# Engineering a nanobody against an acyl carrier protein

The target was the acyl carrier protein of Fructilactobacillus fructivorans, one of a family of small, acidic proteins that carry growing fatty acid chains.

Target sequence: MDREIVFKKVAEITSNRFKVPVDKVTDDLNFTNDLGADFIDMAGFIVELEDEFGDVFTSENTENISDVSDLVDVIIRDTDPKSKKHISKK

The binder was a 125-residue nanobody, numbered here sequentially rather than by an antibody scheme.

Starting sequence: QVQLQESGGGLVQAGGSLRLSCAASGHLSLRSVIGWFRQAPGKEREFVGAILYAIGFTSYADSVKDRFTISRDNAKNTVYLEMNNLKPEDTAVYYCAAHNALGEDVDPPELYDYWGQGTQVTVSS

Computed backbone of the complex, before any changes:
């Protein structure tokens, strides 16, 4: 899935849930510092993201998610098979 | 049905650093909350911090904020507690715990269903 498409969708969900204008949702928007999100907020947010994107939060994710770019990168990695290529025999 | 095992405890001088590990075996939901607690002799068990396992969202007690960091490695089914600028007051047995249901609070120890055996951290002056 293309990063621009994923970002737009994440930005819409973020805008709707946290009641911020969608044009203010940037890659560096921080859920805690900018939106004041707590565990309850983030748990509900995860549910909405899974409704939209499916099971994108797999056991292969190792980074902590703090801003919108972190979230978009996780979703892209789970939906883009090209990101898992290995150079074996070369 | 999660078993938790802490490791990495030991003796460290004040101002030093130490990294604890919490290895999980069995099923750990991506919606699980992993908490770190500590208990000093003669004191009640104290909340240190927690991580929402699915996305690595963290919260810390005020007494350790800016000194301790919680992280995870989903591939290894392991959560870490990195402790920096350690003080003698940080001396305690450290426990990791798992709470598999999303809730409003992460601080009360009675909300956690699974506990490790603990690892001793001793900070000398």

The site on the target combined a largely hydrophobic helical face, running from Phe39 to the acidic Glu50, with neighbouring loops, chiefly Asp55 to Ile65. Every structure and binding outcome described here was computed, not measured. Each candidate was made from and compared with the best design so far, called the parent.

## CDR2, CDR3 and the helical face

The first candidate combined p.Ile55Ser and p.Glu110Ser. In CDR2, Ile55 had rested against target Met42, Ile46, Phe57 and Ile65, sharing a backbone hydrogen bond with the last, while Glu110 in CDR3 had no consistent partner. The pair hurt predicted binding and was dropped. No reliable complex emerged. Loss of hydrophobic bulk at position 55 was a plausible cause, although neither mutation was tested alone.

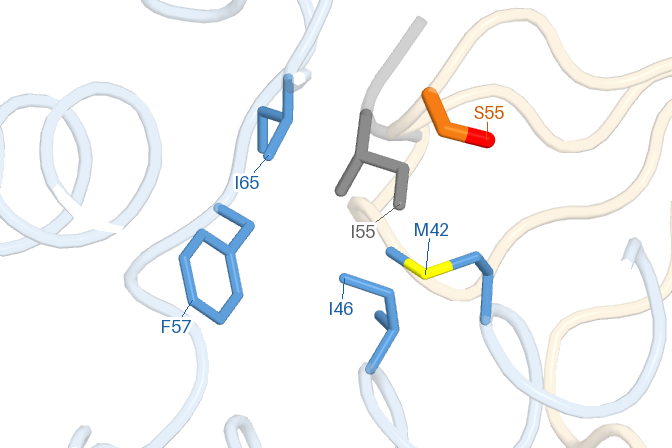
The site of p.Ile55Ser, with the old side chain gray, the new one orange, and target Met42, Ile46, Phe57 and Ile65 blue. In every panel, a dashed line is a polar contact in that particular model; the text follows the consensus of the predictions, so the two can differ.

The mutation p.Val106Ile enlarged a CDR3 residue that lay against target Phe39. Modelled binding held, and the parent stayed. Isoleucine met the same ring, so its extra carbon apparently added little.

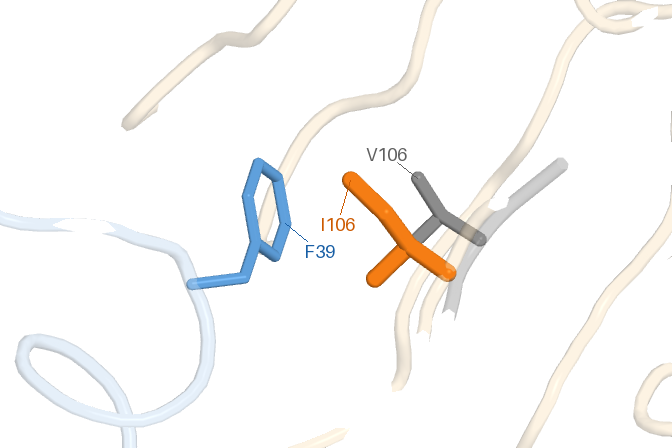
The mutation p.Val106Ile beside target Phe39.

Next, p.Val106Phe put an aromatic ring in place of that same valine beside target Phe39. Binding held steady in the model, and valine was retained. Phenylalanine reached target Ile40 as well as Phe39, showing that a wider contact need not bring a predicted gain.

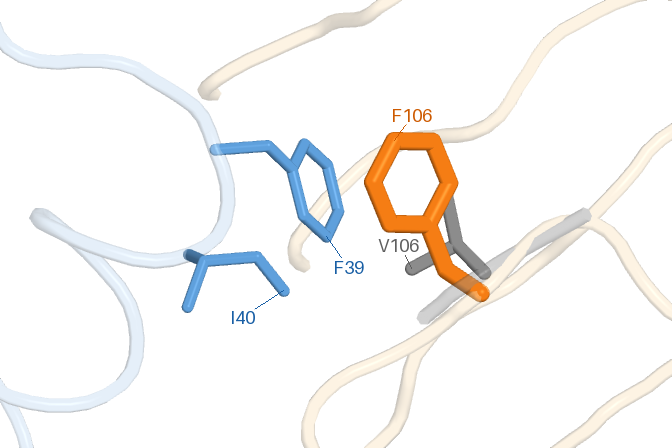
The mutation p.Val106Phe with target Phe39 and Ile40, the parent superimposed on the new pose.

Two CDR2 mutations followed, p.Leu52Ser and p.Ile55Arg. Leu52 had covered target Phe39, Met42 and Ile46, and Ile55 had spanned the helix and the adjoining loop. Predicted affinity fell relative to the parent, and both were discarded. The binder could not be placed with confidence, probably because polar and charged side chains were poor substitutes on this hydrophobic surface.

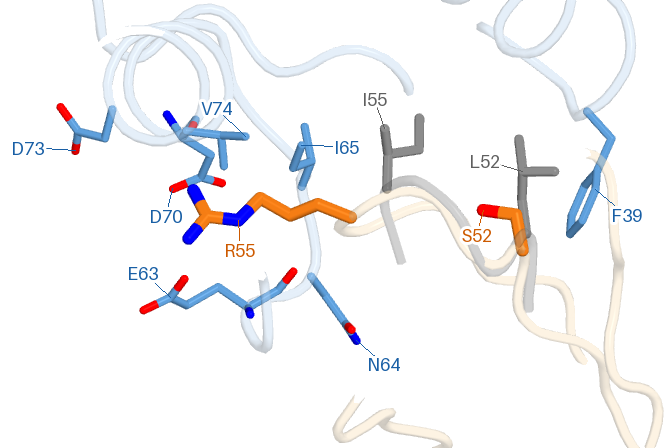
The mutations p.Ile55Arg and p.Leu52Ser, laid onto the parent's pose, with target Phe39, Glu63, Asn64, Ile65, Asp70, Asp73 and Val74.

Another candidate paired p.Phe57Lys with p.Leu102Phe. The binder's Phe57 had lain against target Asp38, Phe39 and Met42, and its Leu102 against target Ala43. The modelled candidate bound less favorably than the parent and was set aside. Its position was uncertain, so lost aromatic packing at 57 and crowding at 102 both remained possible explanations.

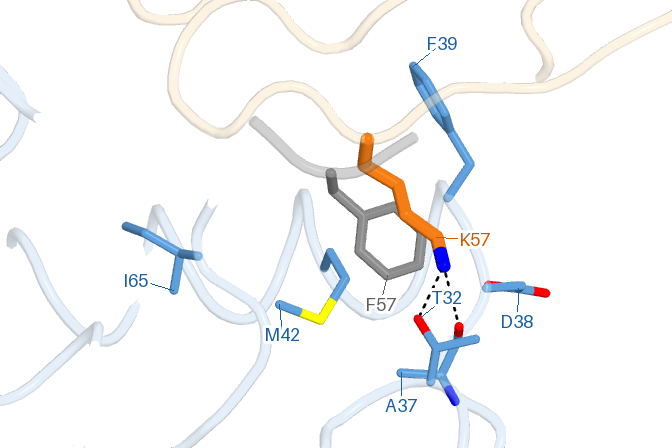
The mutation p.Phe57Lys among target Thr32, Ala37, Asp38, Phe39, Met42 and Ile65.

The mutation p.Gly103Ile added a side chain where CDR3 had only grazed target Ile40. All told, the candidate was predicted to bind no differently and was not kept. Isoleucine merely brushed target Phe39 and Ile40, apparently burying little surface. Elsewhere, binder Leu30 lost its contact with target Phe57, binder Phe57 its contact with target Asp38, and framework Arg72 its hydrogen bond to target Asn64.

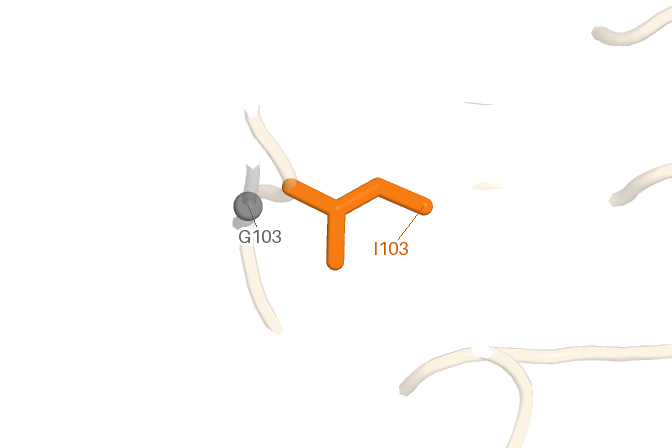
The site of p.Gly103Ile, with no target residue near enough to be drawn.

## Around target Val47 and Glu50

The mutations p.Arg31Lys and p.Ile51Leu came together. Arg31 in CDR1 had formed a salt bridge with target Glu50, while Ile51 in CDR2 had scarcely reached target Phe39. The pair neither helped nor hurt predicted binding, so the parent stood. Lysine preserved the salt bridge and leucine remained peripheral, as might be expected of conservative exchanges, although binder Leu30 parted from target Phe57.

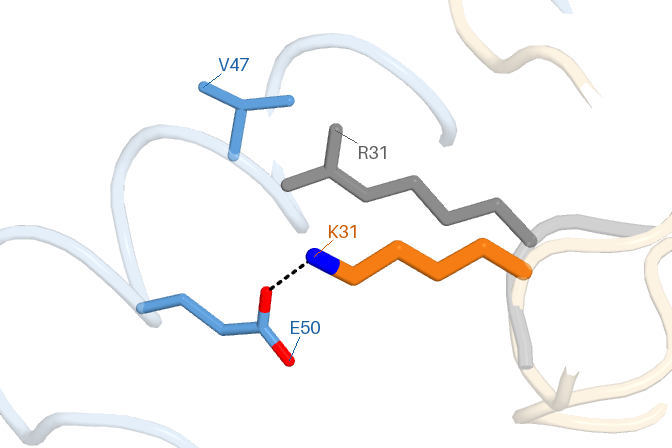
The mutation p.Arg31Lys beside target Val47 and Glu50.

The mutation p.Arg31His then replaced the same partner of target Glu50 with a shorter, mostly uncharged residue. Computed binding held, and arginine stayed. Histidine made only glancing contact with target Ile46, Val47 and Glu50, suggesting that the salt bridge was dispensable in this parent.

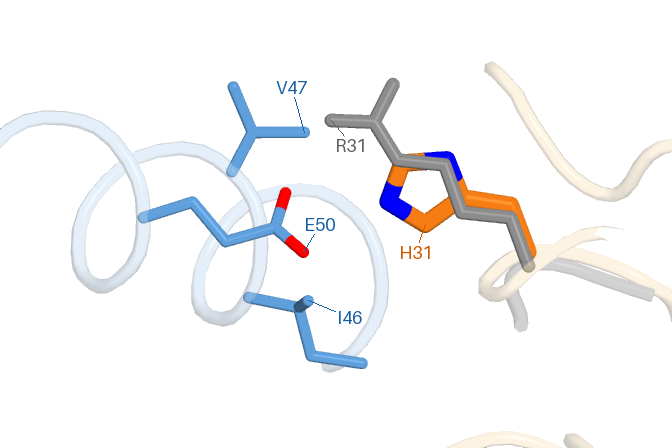
The mutation p.Arg31His with target Ile46, Val47 and Glu50.

With p.Leu102Thr, a small polar residue replaced the CDR3 leucine that had rested on target Ala43. Binding rose in the model, and this candidate became the parent. Threonine only skimmed target Val47, but binder Arg31 now settled against that valine. Binder Leu52 and Ile55 gave up contacts with target Ile46 and Phe57, respectively. The smaller residue may have let the binder seat differently, though the contacts did not clearly explain the gain.

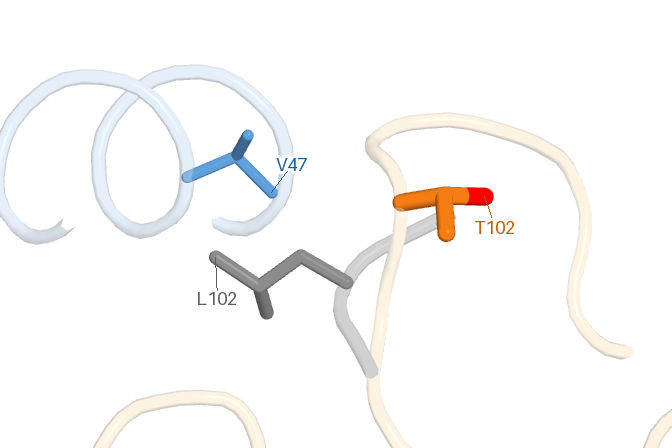
The mutation p.Leu102Thr near target Val47, the previous binder superimposed on the new pose.

## Where the helix meets the long loop

The next candidate carried p.Ser29Thr and p.Ala54Phe. Ser29 in CDR1 had lightly touched target Glu50, Asp55 and Phe57, and Ala54 in CDR2 had just reached target Ile65. In the modelled complex, this candidate bound more favorably than the parent and replaced it. Thr29 lay against target Asp55, and Phe54 against target Thr58 and Thr62. Binder Leu30 traded target Phe57 for packing and a backbone hydrogen bond with Val56, while binder Ile55 left target Met42. Fuller coverage of the loop probably helped, but neither mutation could be credited alone.

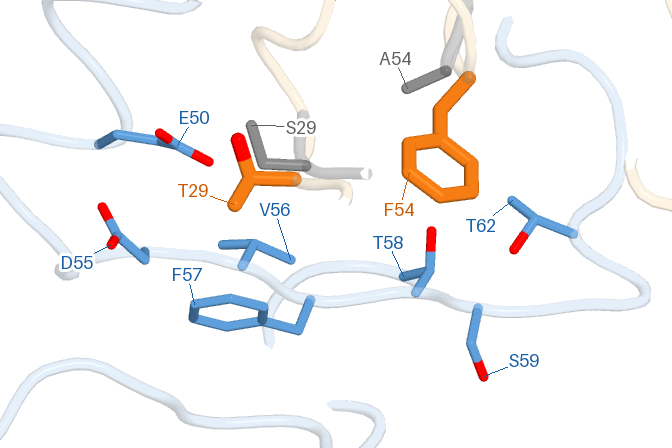
The mutations p.Ala54Phe and p.Ser29Thr with target Glu50, Asp55, Val56, Phe57, Thr58, Ser59 and Thr62.

In CDR1, p.Leu28Phe was combined with p.Ser32Thr. Leu28 had grazed target Phe57 and Thr58, whereas Ser32 had no lasting contact. Predicted affinity rose, and both were carried forward. Phe28 formed a backbone hydrogen bond with target Thr58, and Thr32 remained without a partner. Binder Phe54 gained a backbone hydrogen bond with target Ile65, and binder Leu52 and Ile55 regained target Ile46 and Met42, although framework Asn74 let go of target Thr62. The benefit may therefore have come indirectly, through loop shape.

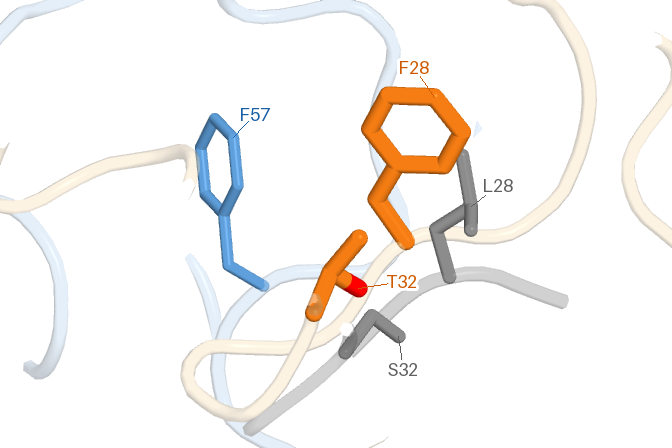
The mutations p.Leu28Phe and p.Ser32Thr with target Phe57.

The mutation p.Arg31His returned alongside p.Thr102Val. By now binder Arg31 lay along target Ile46, Val47 and Glu50 while keeping its salt bridge, and Thr102 brushed target Val47. All told, the candidate was predicted to bind far more weakly and was rejected. It gave no dependable pose. Histidine had been tolerated earlier, so Arg31 may have grown more important, but the valine or the combination could equally have been responsible.

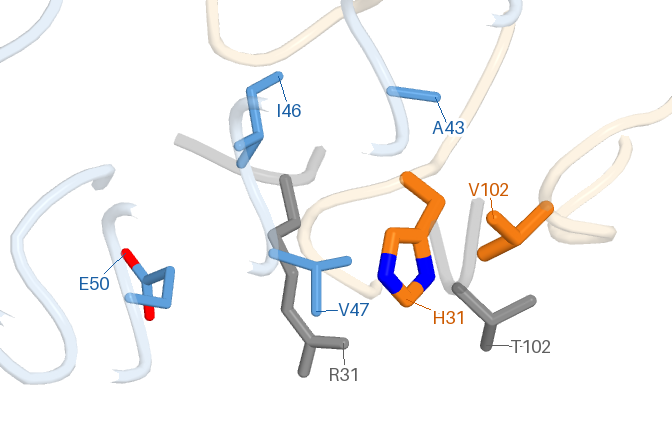
The mutations p.Arg31His and p.Thr102Val with target Ala43, Ile46, Val47 and Glu50.

The following candidate joined p.Thr29Asp to p.Leu52Phe. In this parent, Thr29 had faint contact with target Glu50 and Phe57, and Leu52 sat against target Phe39, Met42, Ala43 and Ile46. The mutations hurt computed binding and were dropped. Phe52 kept the same neighbours, whereas Asp29 brought a negative charge close to target Glu50 and Asp55. Among other shifts, binder Phe28 lost its backbone bond to target Thr58. Repulsion was a likely cause, though the larger ring could have contributed.

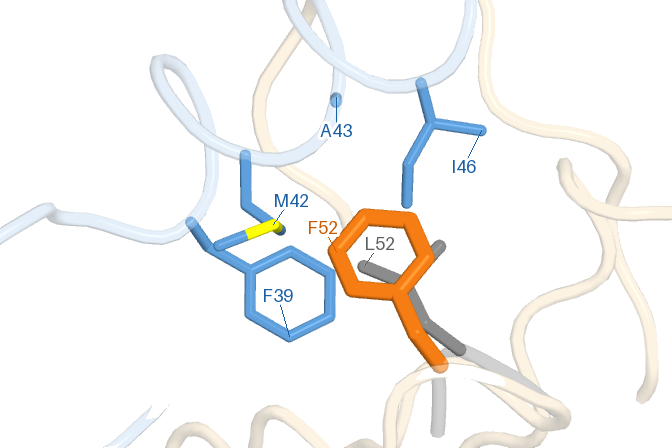
The mutation p.Leu52Phe against target Phe39, Met42, Ala43 and Ile46.

Then came p.Ile51Val with p.Asn100Arg. Binder Ile51 had only skirted target Phe39, and Asn100 in CDR3 had no regular partner. Predicted binding improved, making this the parent. Val51 stayed marginal, but Arg100 formed salt bridges with target Glu50 and Asp55. In the framework, Asn74 regained target Thr62 and took over from Arg72 in bonding to the backbone of target Glu63. Charge complementarity was the most plausible explanation, although the arginine was never tested alone.

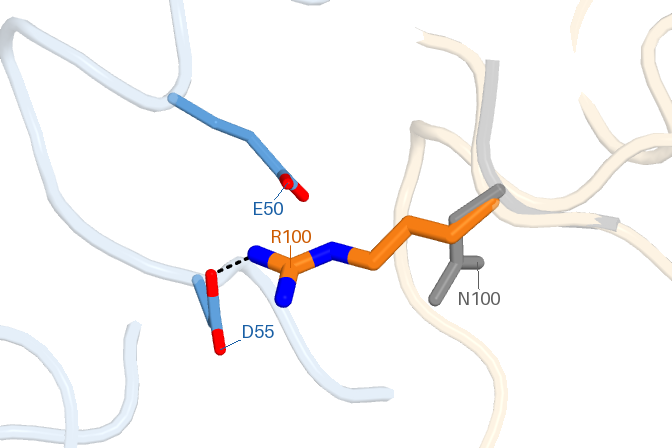
The mutation p.Asn100Arg with target Glu50 and Asp55.

## The two ends of the interface

In CDR3, p.Asp105Glu was paired with p.Val106Leu. Asp105 had just reached target Ile40, and Val106 still rested on target Phe39. Binding dropped in the model, and the parent was retained. Glu105 found no stable partner, while Leu106 kept the contact with target Phe39. Binder His27, Thr29 and Leu30 lost packing against target Phe57, Asp55 and Glu50, respectively, suggesting a shift transmitted across the interface.

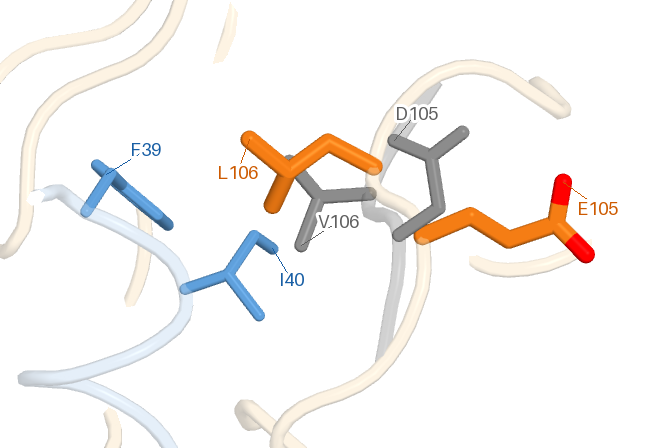
The mutations p.Val106Leu and p.Asp105Glu with target Phe39 and Ile40.

Tested alone, p.Val106Leu changed only the valine beside target Phe39. Predicted affinity fell, so valine stayed. Leucine still met the ring, but framework Asn77 lost its hydrogen bonds to the backbone of target Glu60 and Asn61. Isoleucine and phenylalanine had been tolerated in the starting design, so size alone was an unlikely cause. Leucine's shape or the later parent's fit may have mattered.

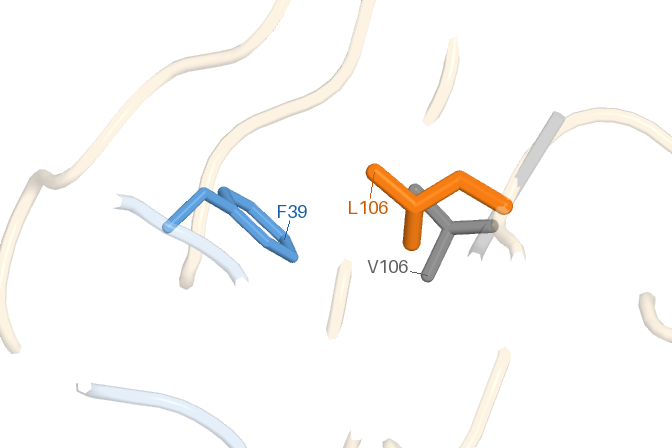
The mutation p.Val106Leu beside target Phe39.

Facing the target's long loop, p.Gly26Val was combined with p.Phe54Tyr. The backbone of binder Gly26 had hydrogen-bonded to target Asn61. Binder Phe54 had nestled among target Thr58, Asn61, Glu63 and Ile65, with a backbone bond to the last. The modelled candidate bound far less favorably than the parent and was discarded. Val26 had no persistent contact, and Tyr54 exchanged the former interactions for a hydrogen bond to the backbone of target Thr58. Binder Phe28 and Tyr53 also lost interactions with target Asn61, as did binder Thr29 with target Glu50. Either the loss of glycine's flexibility or the added hydroxyl could have disturbed the fit.

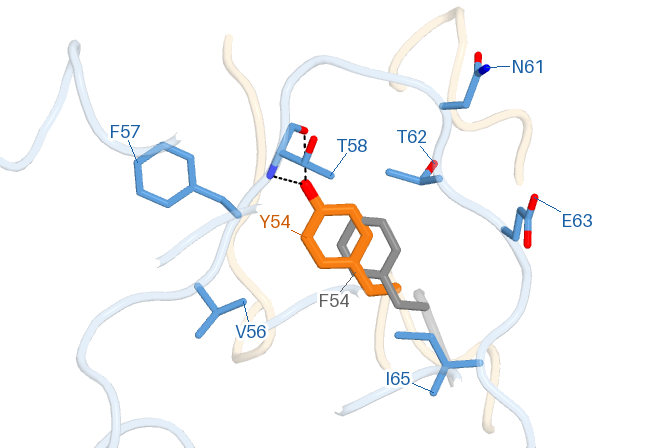
The mutation p.Phe54Tyr among target Val56, Phe57, Thr58, Asn61, Thr62, Glu63 and Ile65.

On its own, p.Asp105Glu lengthened the CDR3 residue that had grazed target Ile40. Overall, the candidate was expected to bind no differently, and the parent stood. Glutamate lay more fully against target Ile40 without evident benefit. This supported leucine as the main liability when the two mutations were paired.

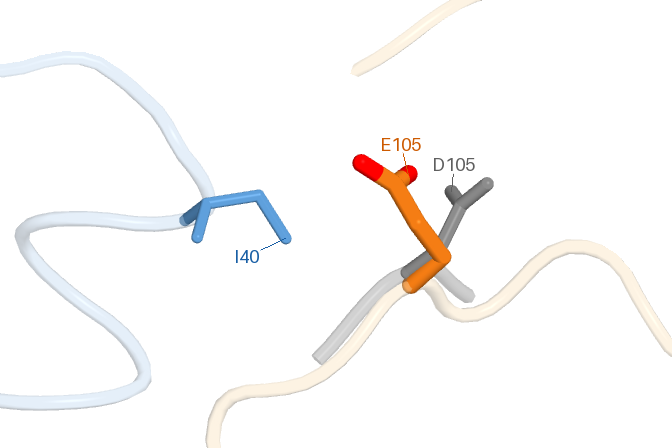
The mutation p.Asp105Glu beside target Ile40.

## The whole interface

The best design carried p.Leu28Phe, p.Ser29Thr, p.Ser32Thr, p.Ile51Val, p.Ala54Phe, p.Asn100Arg and p.Leu102Thr. It was predicted to bind far better than the starting nanobody, and its interface was modelled with confidence.

Final sequence: QVQLQESGGGLVQAGGSLRLSCAASGHFTLRTVIGWFRQAPGKEREFVGAVLYFIGFTSYADSVKDRFTISRDNAKNTVYLEMNNLKPEDTAVYYCAAHRATGEDVDPPELYDYWGQGTQVTVSS

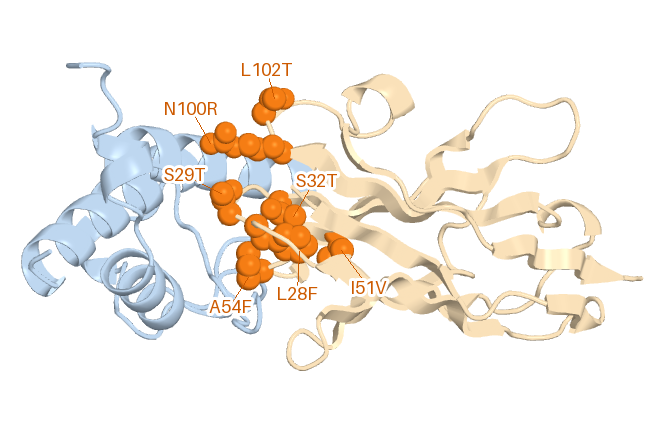
The final complex, with the target pale blue, the binder pale orange, and side chains that differ from the start shown as orange spheres.

Against the target's hydrophobic patch around Phe39 and Met42, the predictions favored nonpolar binder residues: Leu52, Ile55 and Phe57, with Val106 alongside. Along the target's long loop, they favored designs with phenylalanine at binder positions 28 and 54, threonine at 29, and backbone hydrogen bonds from Gly26, Leu30 and Phe54. Near target Val47, Glu50 and Asp55, they favored a binder with positive charge at 100, arginine's long side chain at 31 and a small threonine at 102. Only that last substitution produced a gain in isolation, with the other gains arising from pairs.

The predictions disfavored candidates that put polar or charged residues at binder positions 52, 55 or 57, an acid at 29, or leucine at 106. The largest predicted losses came from combining His31 with Val102, and Val26 with Tyr54. Extra bulk at 103, 105 or 106 brought no predicted advantage.